# Reading a minibinder's interface with a ChrR-like cupin

The binder covered a mixed surface on the ChrR-like cupin domain-containing protein from Rotaria: strands bearing aliphatic and aromatic side chains, loops with many polar and charged groups, and a small helical segment. The 92-residue minibinder met this surface mainly through helix 4 and its C-terminal tail. All structures and outcomes here came from computation, not from measurement.

Target sequence: MQSNIRPKTELEFFHPATLSWTRLTENQPSILFKILASTHTDHCALSGPVDETERFSSTLLLFYEPGYRTPGDSSIRHTYKEEVMLLTGRLYDQRLQKWFGTDEYACRDVGMEHGPYLADEKDGCLMIVWIGRD

Starting binder: MSEIKEIEIEVTDDPKKNEEQIKDFFQEVGDPEEVTLETAKKLLTLLYMQMKGLSREEAEKKVKELEEKFGEKEVKREAYEEGQIYYALLHN

Backbone model:
Amino acid sequence: MQSNIRPKTELEFFHPATLSWTRLTENQPSILFKILASTHTDHCALSGPVDETERFSSTLLLFYEPGYRTPGDSSIRHTYKEEVMLLTGRLYDQRLQKWFGTDEYACRDVGMEHGPYLADEKDGCLMIVWIGRD
Amino acid sequence: MSEIKEIEIEVTDDPKKNEEQIKDFFQEVGDPEEVTLETAKKLLTLLYMQMKGLSREEAEKKVKELEEKFGEKEVKREAYEEGQIYYALLHN
């Protein structure tokens, strides 16, 4: 018996510059993102329903424009797992009162308290982000 | 036993109000399986508008087509997956 599996697309090395940035909001500072690889697929491209036990996973490039502030005044928790590597610029964690910069990594399990964040006022912050669920 | 949670979602032409409603949904409920189909459809409509830049009419059409072809379960699953990405984009 075969299930309809939604695999993350297999890709050898490619240059992400070949993908277009998507701007999330019209006002600056905004968020730009690219989906590098995802199990999440527009349903029109699939034949039939997806197996509900299939894992969800998405890998993105995420750029916070200079001075972007995450919403809200309080730290957050969420129900998905997340891994982040900072590639350029910096993020300020307002709860920890500390800047994090290039080459720093975060691994967040479900419910881990973090943020809110402010992106560097000059350089913003580029990061690679993985999210997924059990 | 999960019970159906009551949360109101209004599809609007104000991007800030729409963003706040999505944020509140994932903070207060977290899972579209815990709300009515009507609410999940509104949530997914907001997500298509906010993430894909669709007009209200385009987003509603896409949601209706998804429901008609694949049913309630797929609408709720799509809302969950799109919502997780959107929330991660905003908050990290």
């Amino acid at each position: 018996m075969q299930s309809n599996i939604r695999p993350k697309t297999e890709l050898e090395f490619f240059h992400p510059a070949t993908l277009s940035w998507t701007r999330l909001t019209e006002n600056q500072p905004s968020i730009l993102f690219k989906i590098l690889a995802s199990t999440h697929t527009d349903h029109c491209a699939l034949s039939g329903p997806v197996d509900e036990t299939e894992r969800f996973s998405s890998t993105l490039l995420l750029f916070y424009e200079p001075g972007y502030r995450t919403p809200g005044d309080s730290s957050i928790r969420h129900t998905y797992k997340e891994e982040v590597m900072l590639l350029t610029g910096r993020l300020y964690d307002q709860r920890l009162q500390k800047w994090f910069g290039t080459d720093e990594y975060a691994c967040r399990d479900v419910g881990m308290e973090h943020g809110p964040y402010l992106a560097d006022e000059k350089d913003g912050c580029l990061m690679i982000v993985w999210i997924g669920r059990d | 036993m999960s019970e159906i949670k009551e949360i109101e979602i209004e599809v609007t032409d104000d991007p800030k109000k729409n963003e706040e409603q999505i944020k509140d949904f994932f903070q207060e409920v977290g899972d579209p399986e815990e709300v009515t189909l009507e609410t999940a459809k509104k949530l997914l409509t907001l997500l298509y508008m906010q993430m894909k830049g669709l007009s209200r009419e385009e987003a509603e059409k896409k949601v209706k087509e998804l429901e008609e072809k694949f049913g309630e379960k797929e609408v709720k699953r799509e809302a969950y997956e799109e919502g997780q990405i959107y929330y991660a984009l905003l908050h990290n």

Each trial applied several edits to the template, the best binder so far, so no outcome can be assigned with certainty to a single edit.

## Trial 1

K62D, F70Y and E81F scored far below the starting template. On helix 3, Lys62 had grazed target Asp42, and Phe70 had rested against target His43 and Gly48. On helix 4, Glu81 had formed a salt bridge with target Arg6 and a hydrogen bond with target His40. Phenylalanine can supply neither, a possible cause of the loss, although the variant could not be placed reliably.

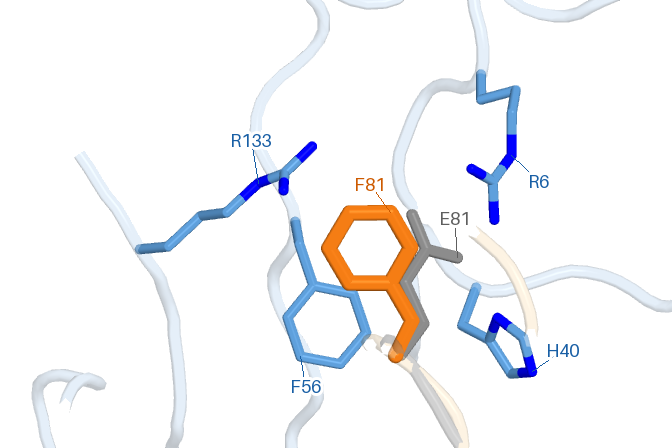
E81F laid onto the template's pose, with the old side chain gray, the new one orange, and target Arg6, His40 and Phe56 blue. These views use one predicted model apiece and draw its polar contacts as dashes; only those that persist from model to model count as bonds in the text.

## Trial 2

K23V, E82L and Q84D gave a predicted gain and were carried forward. Asp84 kept glutamine's packing against target Phe56 and Tyr80 and added a salt bridge to target Arg133, a plausible source of the gain. Leu82 stayed against target His40 without the former hydrogen bond, while Val23 on helix 1 made no lasting contact.

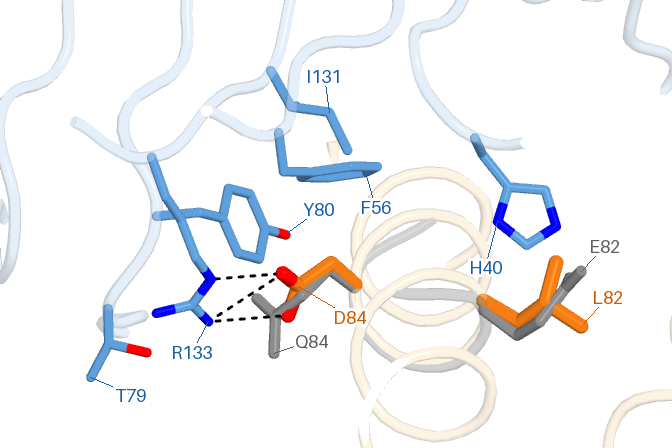
Q84D and E82L with target His40, Phe56, Tyr80 and Arg133.

## Trial 3

I85M, Y86V and L90V, all on helix 4, brought a large predicted loss. Met85 reached target His40 but left target Leu60. Val86 only skimmed target Leu24, where tyrosine had packed, and Val90 traded that same leucine for target Ile31 and lost a backbone hydrogen bond to target Tyr64. The shorter valines may have covered this hydrophobic patch poorly.

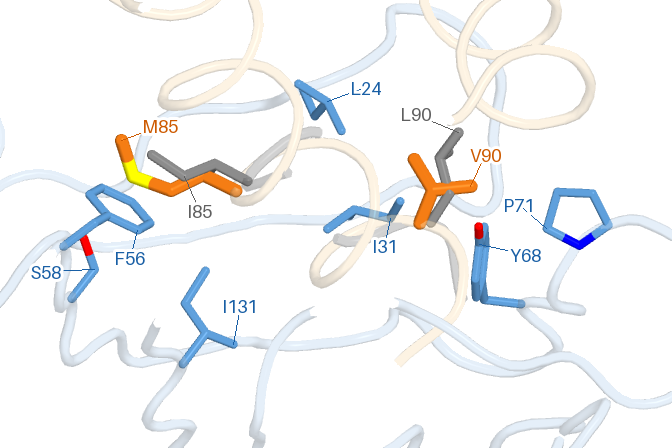
L90V and I85M with target Leu24, Ile31, Phe56 and Pro71.

## Trial 4

With K73R and D84G, the design scored far below the template. Arg73 preserved the salt bridge to target Glu52. Gly84, lacking a side chain, gave up the bridge to target Arg133 and the packing against target Phe56 and Tyr80. Glycine also tends to destabilize helices, making it the likelier cause.

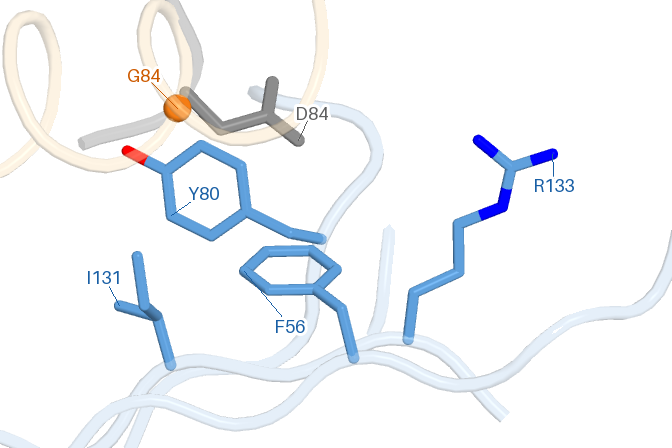
D84G with target Phe56, Tyr80, Ile131 and Arg133.

## Trial 5

Y87V, L90V and N92W scored below the template. At the binder's tip, Trp92 reached target Val84, Leu91 and Met127 but lost asparagine's backbone hydrogen bonds to target Tyr64 and Arg108. Val87 no longer touched target His78, and Val90 again left target Leu24. The added hydrophobic contact apparently did not offset these changes.

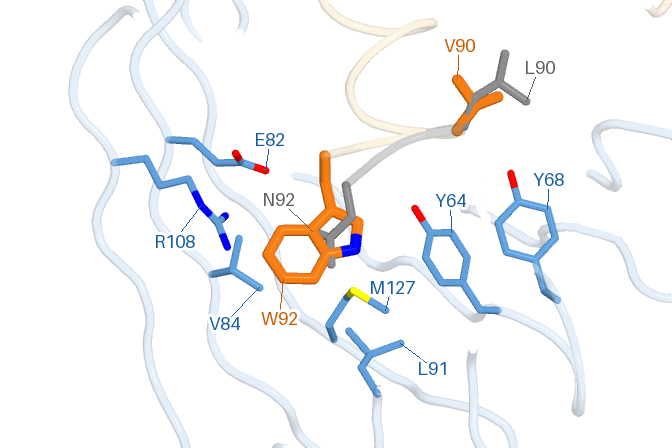
N92W and L90V with target Tyr64, Val84, Arg108 and Met127.

## Trial 6

A predicted loss followed E78Q and D84Q. Gln78 removed a negative charge near target Asp42 and hydrogen-bonded to target His40 and Thr41, which looked favorable. Gln84 exchanged the salt bridge with target Arg133 for a hydrogen bond to target Thr79. Together with trial 2, this suggested that aspartate suited position 84 better than glutamine.

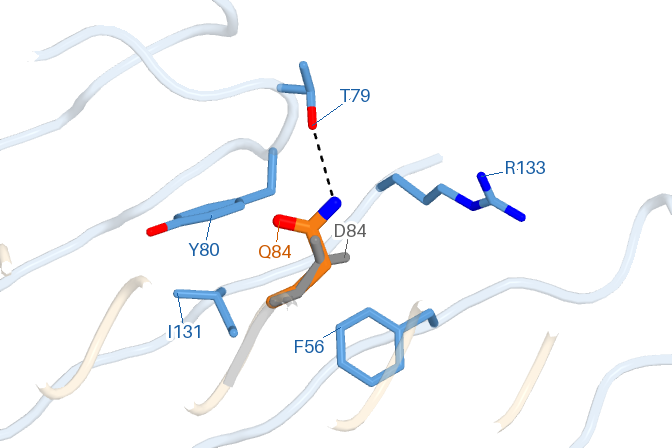
D84Q with target Phe56, Thr79, Tyr80 and Arg133.

## Trial 7

E81I, L89E and H91V scored far below the template, leaving no trustworthy model of the complex. Leu89 had nestled against target Leu24 and Phe33, nonpolar surroundings likely to disfavor a carboxylate. Isoleucine could not reproduce Glu81's hydrogen bond to target His40, and valine removed the His91 ring that had lain against target Pro71 and Ile76.

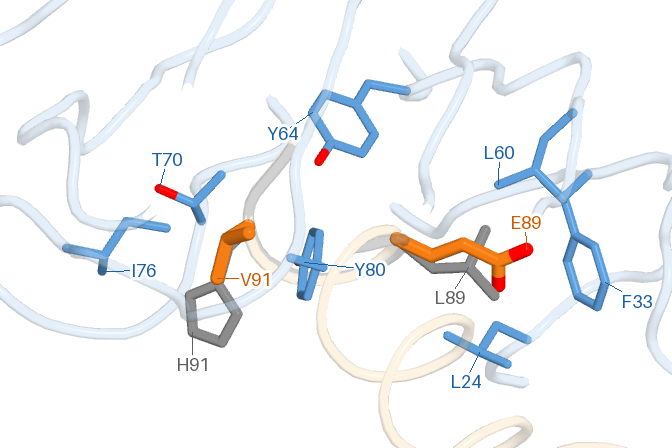
L89E and H91V laid onto the template's pose, with target Leu24, Phe33 and Ile76.

## Trial 8

Y87D, A88W and N92Y produced a large predicted loss, and the binder's placement became uncertain. Ala88 had fitted against target Tyr80 and Ile131, where tryptophan may have lacked room. Aspartate removed Tyr87's aromatic surface from target His78 and Tyr80, while Tyr92 added bulk where the tail had bonded to target Tyr64, Arg108 and His114.

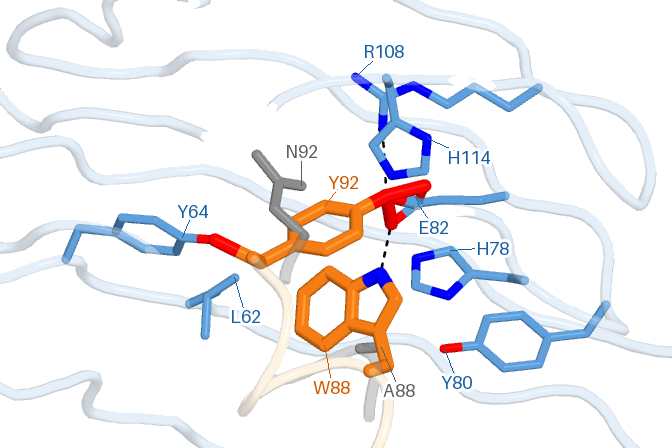
N92Y and A88W with target Tyr64, Tyr80, Arg108 and His114.

## Trial 9

K73A, E78D and H91Y scored about level with the template, which was retained. Ala73 dropped the salt bridge to target Glu52, Asp78 stayed against target His40, and Tyr91 touched target Pro71 and Ile76 as histidine had. The bridge seemed dispensable, unless reduced repulsion between position 78 and target Asp42 compensated for it.

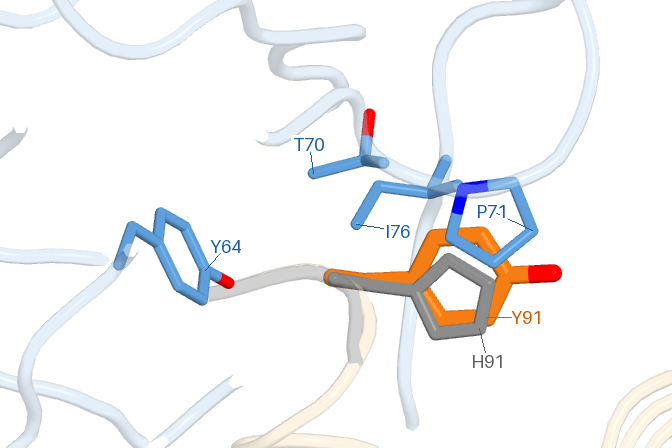
H91Y with target Tyr64, Thr70, Pro71 and Ile76.

## Trial 10

E19Y and D84W led to a large predicted loss, with no dependable binding geometry. Glu19 on helix 1 had merely brushed target Thr25 and Pro71, whereas Asp84 had been closely engaged with target Phe56, Tyr80 and Arg133. Tryptophan's fused rings may have been too large for that site.

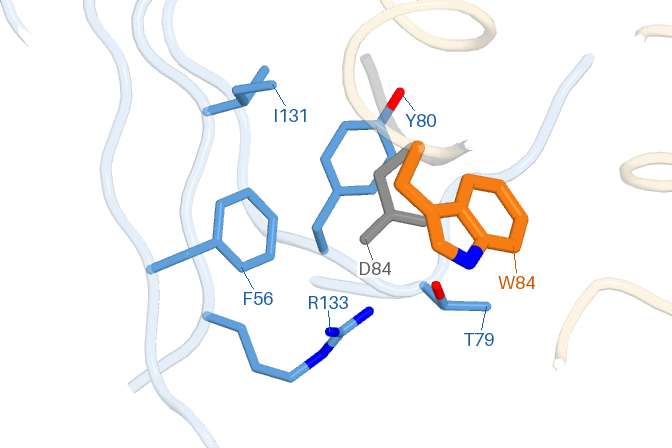
D84W with target Phe56, Tyr80 and Arg133.

## Trial 11

The variant with G71S and E78I scored far below the template and could not be positioned with confidence. Gly71 had made no stable target contact, and Glu78 had leaned on target His40, so the contacts explain little. The loop before helix 4 may have needed glycine's flexibility, or branched, nonpolar isoleucine may have fitted poorly beside the histidine.

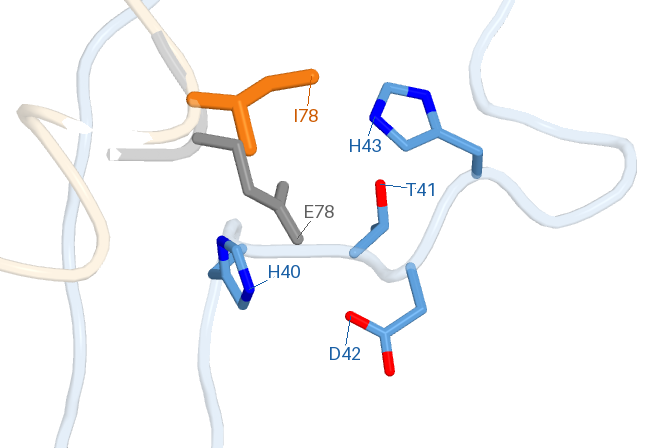
E78I laid onto the template's pose, with target His40, Thr41, Asp42 and His43.

## Trial 12

Pairing D84W with N92Y gave a large predicted loss and no reliable complex. Large rings replaced Asp84, beside target Arg133, and Asn92, beside target Tyr64 and Tyr117. Each edit had already appeared in a large loss, consistent with a poor fit at either site or both.

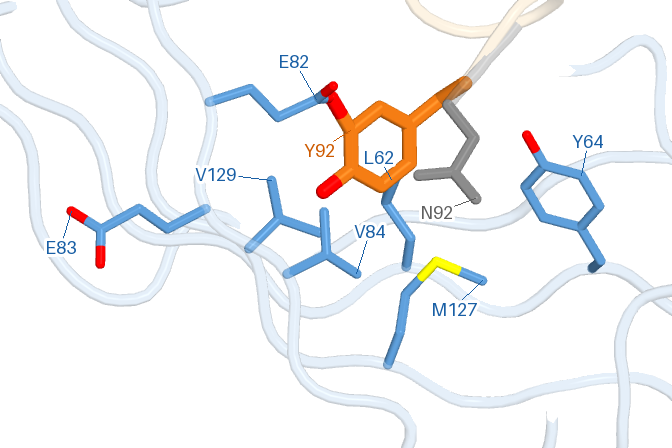
N92Y with target Leu62, Tyr64, Met127 and Val129.

## Trial 13

R77G, E81Y and L89F scored far below the template, with the binding mode unresolved. Glycine removed Arg77's side chain from target Val50 and may have loosened helix 4. Tyrosine displaced the Glu81 carboxylate beside target His40, and phenylalanine may have crowded the space Leu89 had filled against target Leu24 and Phe33.

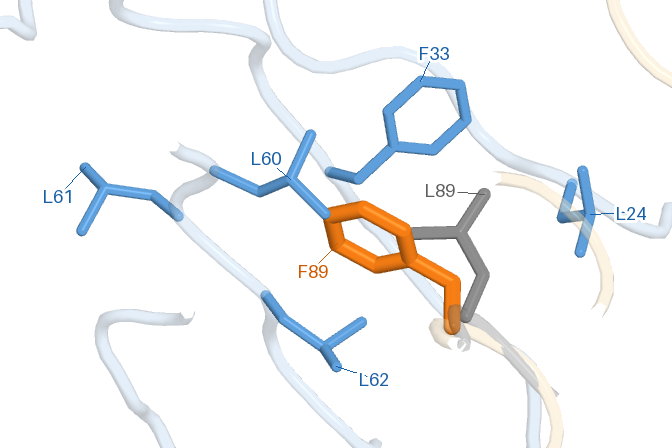
L89F laid onto the template's pose, with target Leu24, Phe33 and Leu60.

## Trial 14

A88T and N92P scored above the template, and this variant replaced it. Thr88 kept alanine's contact with target Ile131 and added a side-chain hydrogen bond to target Tyr80. Pro92 extended the tail's packing to target Leu62 and Met127 while retaining backbone hydrogen bonds to target Arg108 and His114. Both compact residues seemed to add contact without crowding.

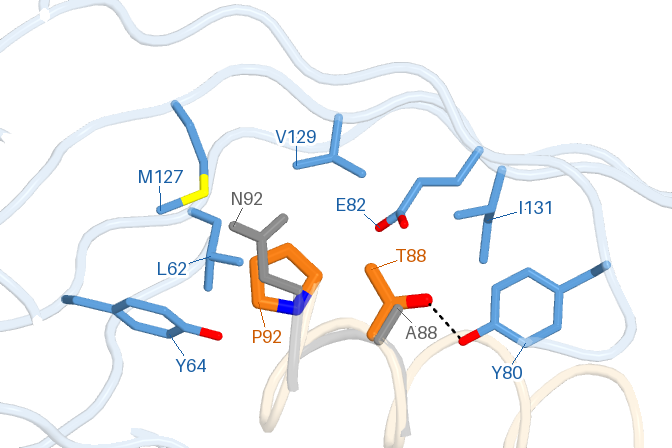
N92P and A88T with target Leu62, Tyr80, Met127 and Ile131.

## Trial 15

E81R, Y86L and P92Q brought a large predicted loss, and the binder shifted on the target. Arg81 reversed the charge that had paired with target Arg6 and lay against target His43 instead. Gln92 gained hydrogen bonds but lost proline's packing with target Tyr64, Tyr117 and Met127. Leu86 still touched target Leu24, so the charge reversal and the polar tip were the stronger suspects.

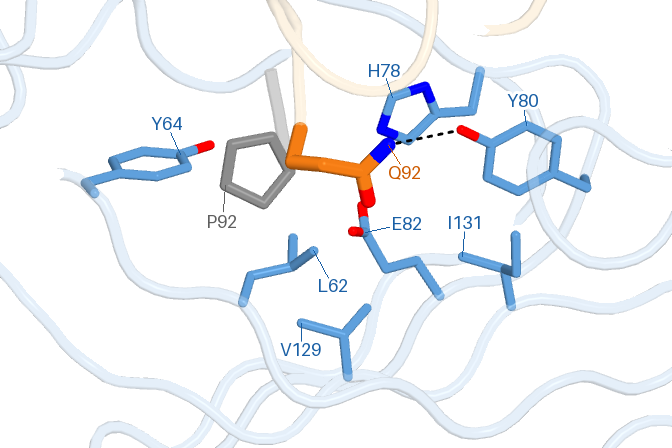
P92Q with target Leu62, Tyr64, His78 and Tyr80.

## Trial 16

D31E, Y80F and D84F yielded a predicted gain and entered the template. Phe84 lost aspartate's salt bridge but packed against target Phe56, Tyr80 and Arg133. In a binder loop, Glu31 formed its own bridge to that arginine, where the shorter Asp31 had made no lasting contact. Binder position 80 contributed little contact before or after. Dividing packing and charge pairing between separate residues may explain the gain.

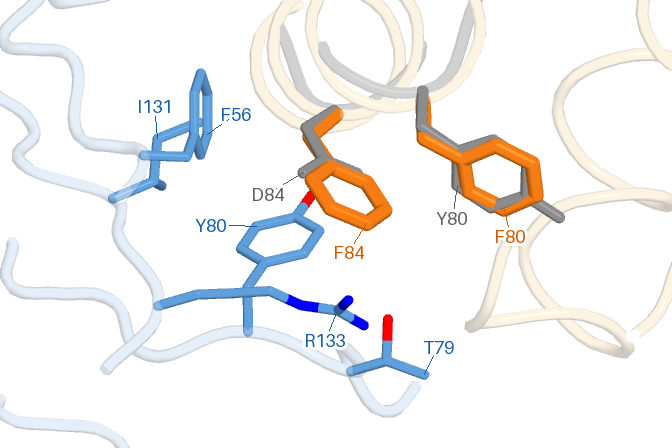
D84F and Y80F with target Phe56, Tyr80, Ile131 and Arg133.

## Trial 17

With R77Y, F84N and L90I, the design scored far below the template. Asn84 lost the ring's contact with target Arg133, and binder Glu31 lost its bridge there and sat near the like charge of target Glu54. Tyr77 gave up a hydrogen bond to target His43, and Ile90 a backbone bond to target Tyr68. Disengagement from the target arginine plausibly contributed.

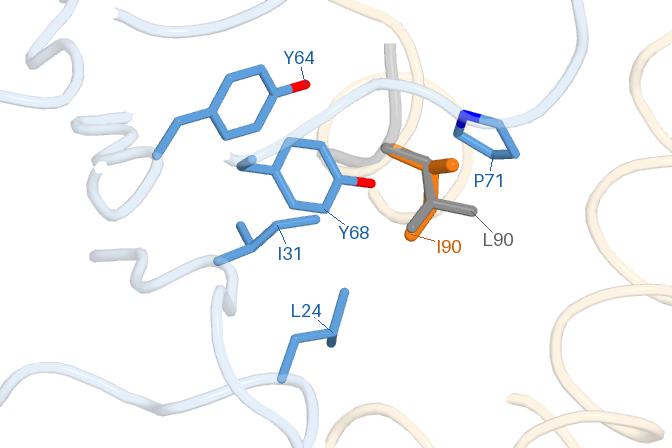
L90I with target Leu24, Tyr64, Tyr68 and Pro71.

## Trial 18

E74Q and P92I made little predicted difference and were not kept. Gln74 exchanged a hydrogen bond to target His43 for packing against target Leu46 and Val50. Ile92 preserved proline's contacts with target Tyr64, Tyr117 and Met127, suggesting that moderate nonpolar bulk mattered more than proline's ring.

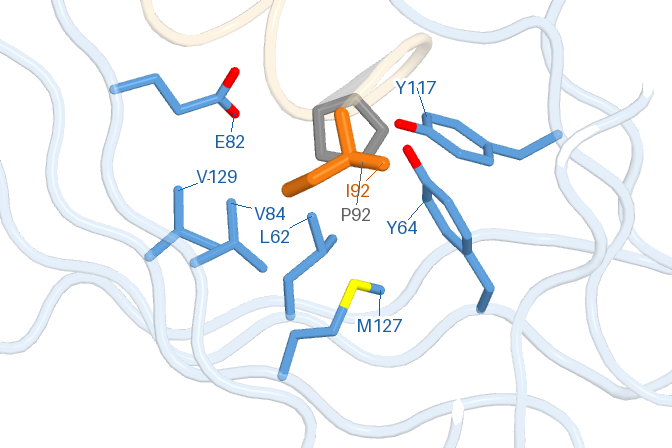
P92I with target Leu62, Tyr64, Tyr117 and Met127.

## Trial 19

E74N, L82T and H91Y scored roughly even with the template, leaving it in place. Asn74 moved its hydrogen bond from target His43 to the backbone of target Val50, and Thr82 bonded to target His40, which leucine had only grazed. Tyr91 gained contacts with target Pro71, Ser74 and Gly115 but lost a backbone bond to target Tyr64. As in trial 9, either ring seemed acceptable at position 91.

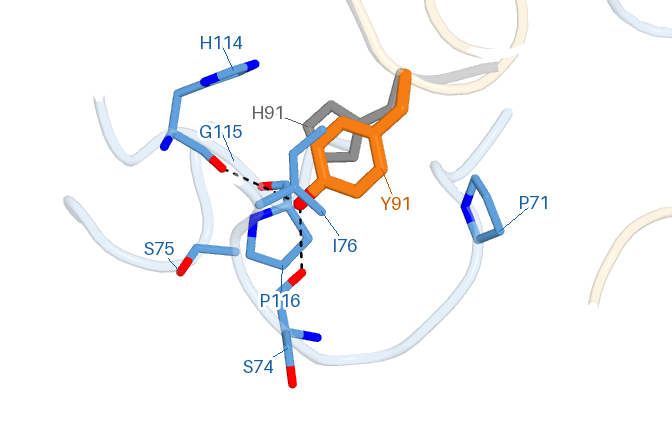
H91Y with target Pro71, Ser74, Ile76 and His114.

## What this target wants from a binder

The best design came from trial 16 and scored far above the start. Relative to that start, it carried K23V, D31E, Y80F, E82L, Q84F, A88T and N92P.

Final binder: MSEIKEIEIEVTDDPKKNEEQIVDFFQEVGEPEEVTLETAKKLLTLLYMQMKGLSREEAEKKVKELEEKFGEKEVKREAFELGFIYYTLLHP

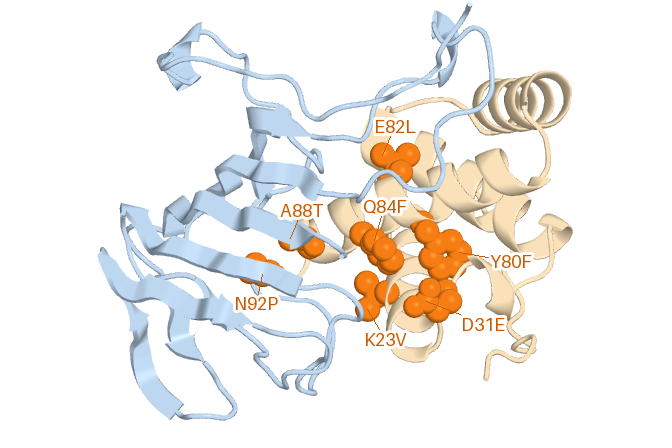
The final complex, with the target pale blue, the binder pale orange, and side chains that differ from the start as orange spheres.

Helix 4 and the tail carried most of the modelled interface. The predictions favored glutamate at binder position 81, facing target Arg6 and His40; every variant that replaced it scored far below its template. At 84 they favored engagement of target Arg133, through aspartate or, in the best design, phenylalanine accompanied by binder Glu31.

Further along, the favored designs kept hydrophobic Ile85, Leu89 and Leu90 and aromatic Tyr86 and Tyr87, with small alanine or threonine at 88. The tail accepted histidine or tyrosine at 91 and did best with proline or isoleucine at 92, its backbone bonded to target Arg108 and His114. Binder positions 73, 74 and 82 appeared more tolerant.

With the caution that edits always came in groups, the predictions argued against tryptophan at 84 or 88, large aromatics or glutamine at 92, glutamate or phenylalanine at 89, beta-branched residues at 90, and glycine within helix 4.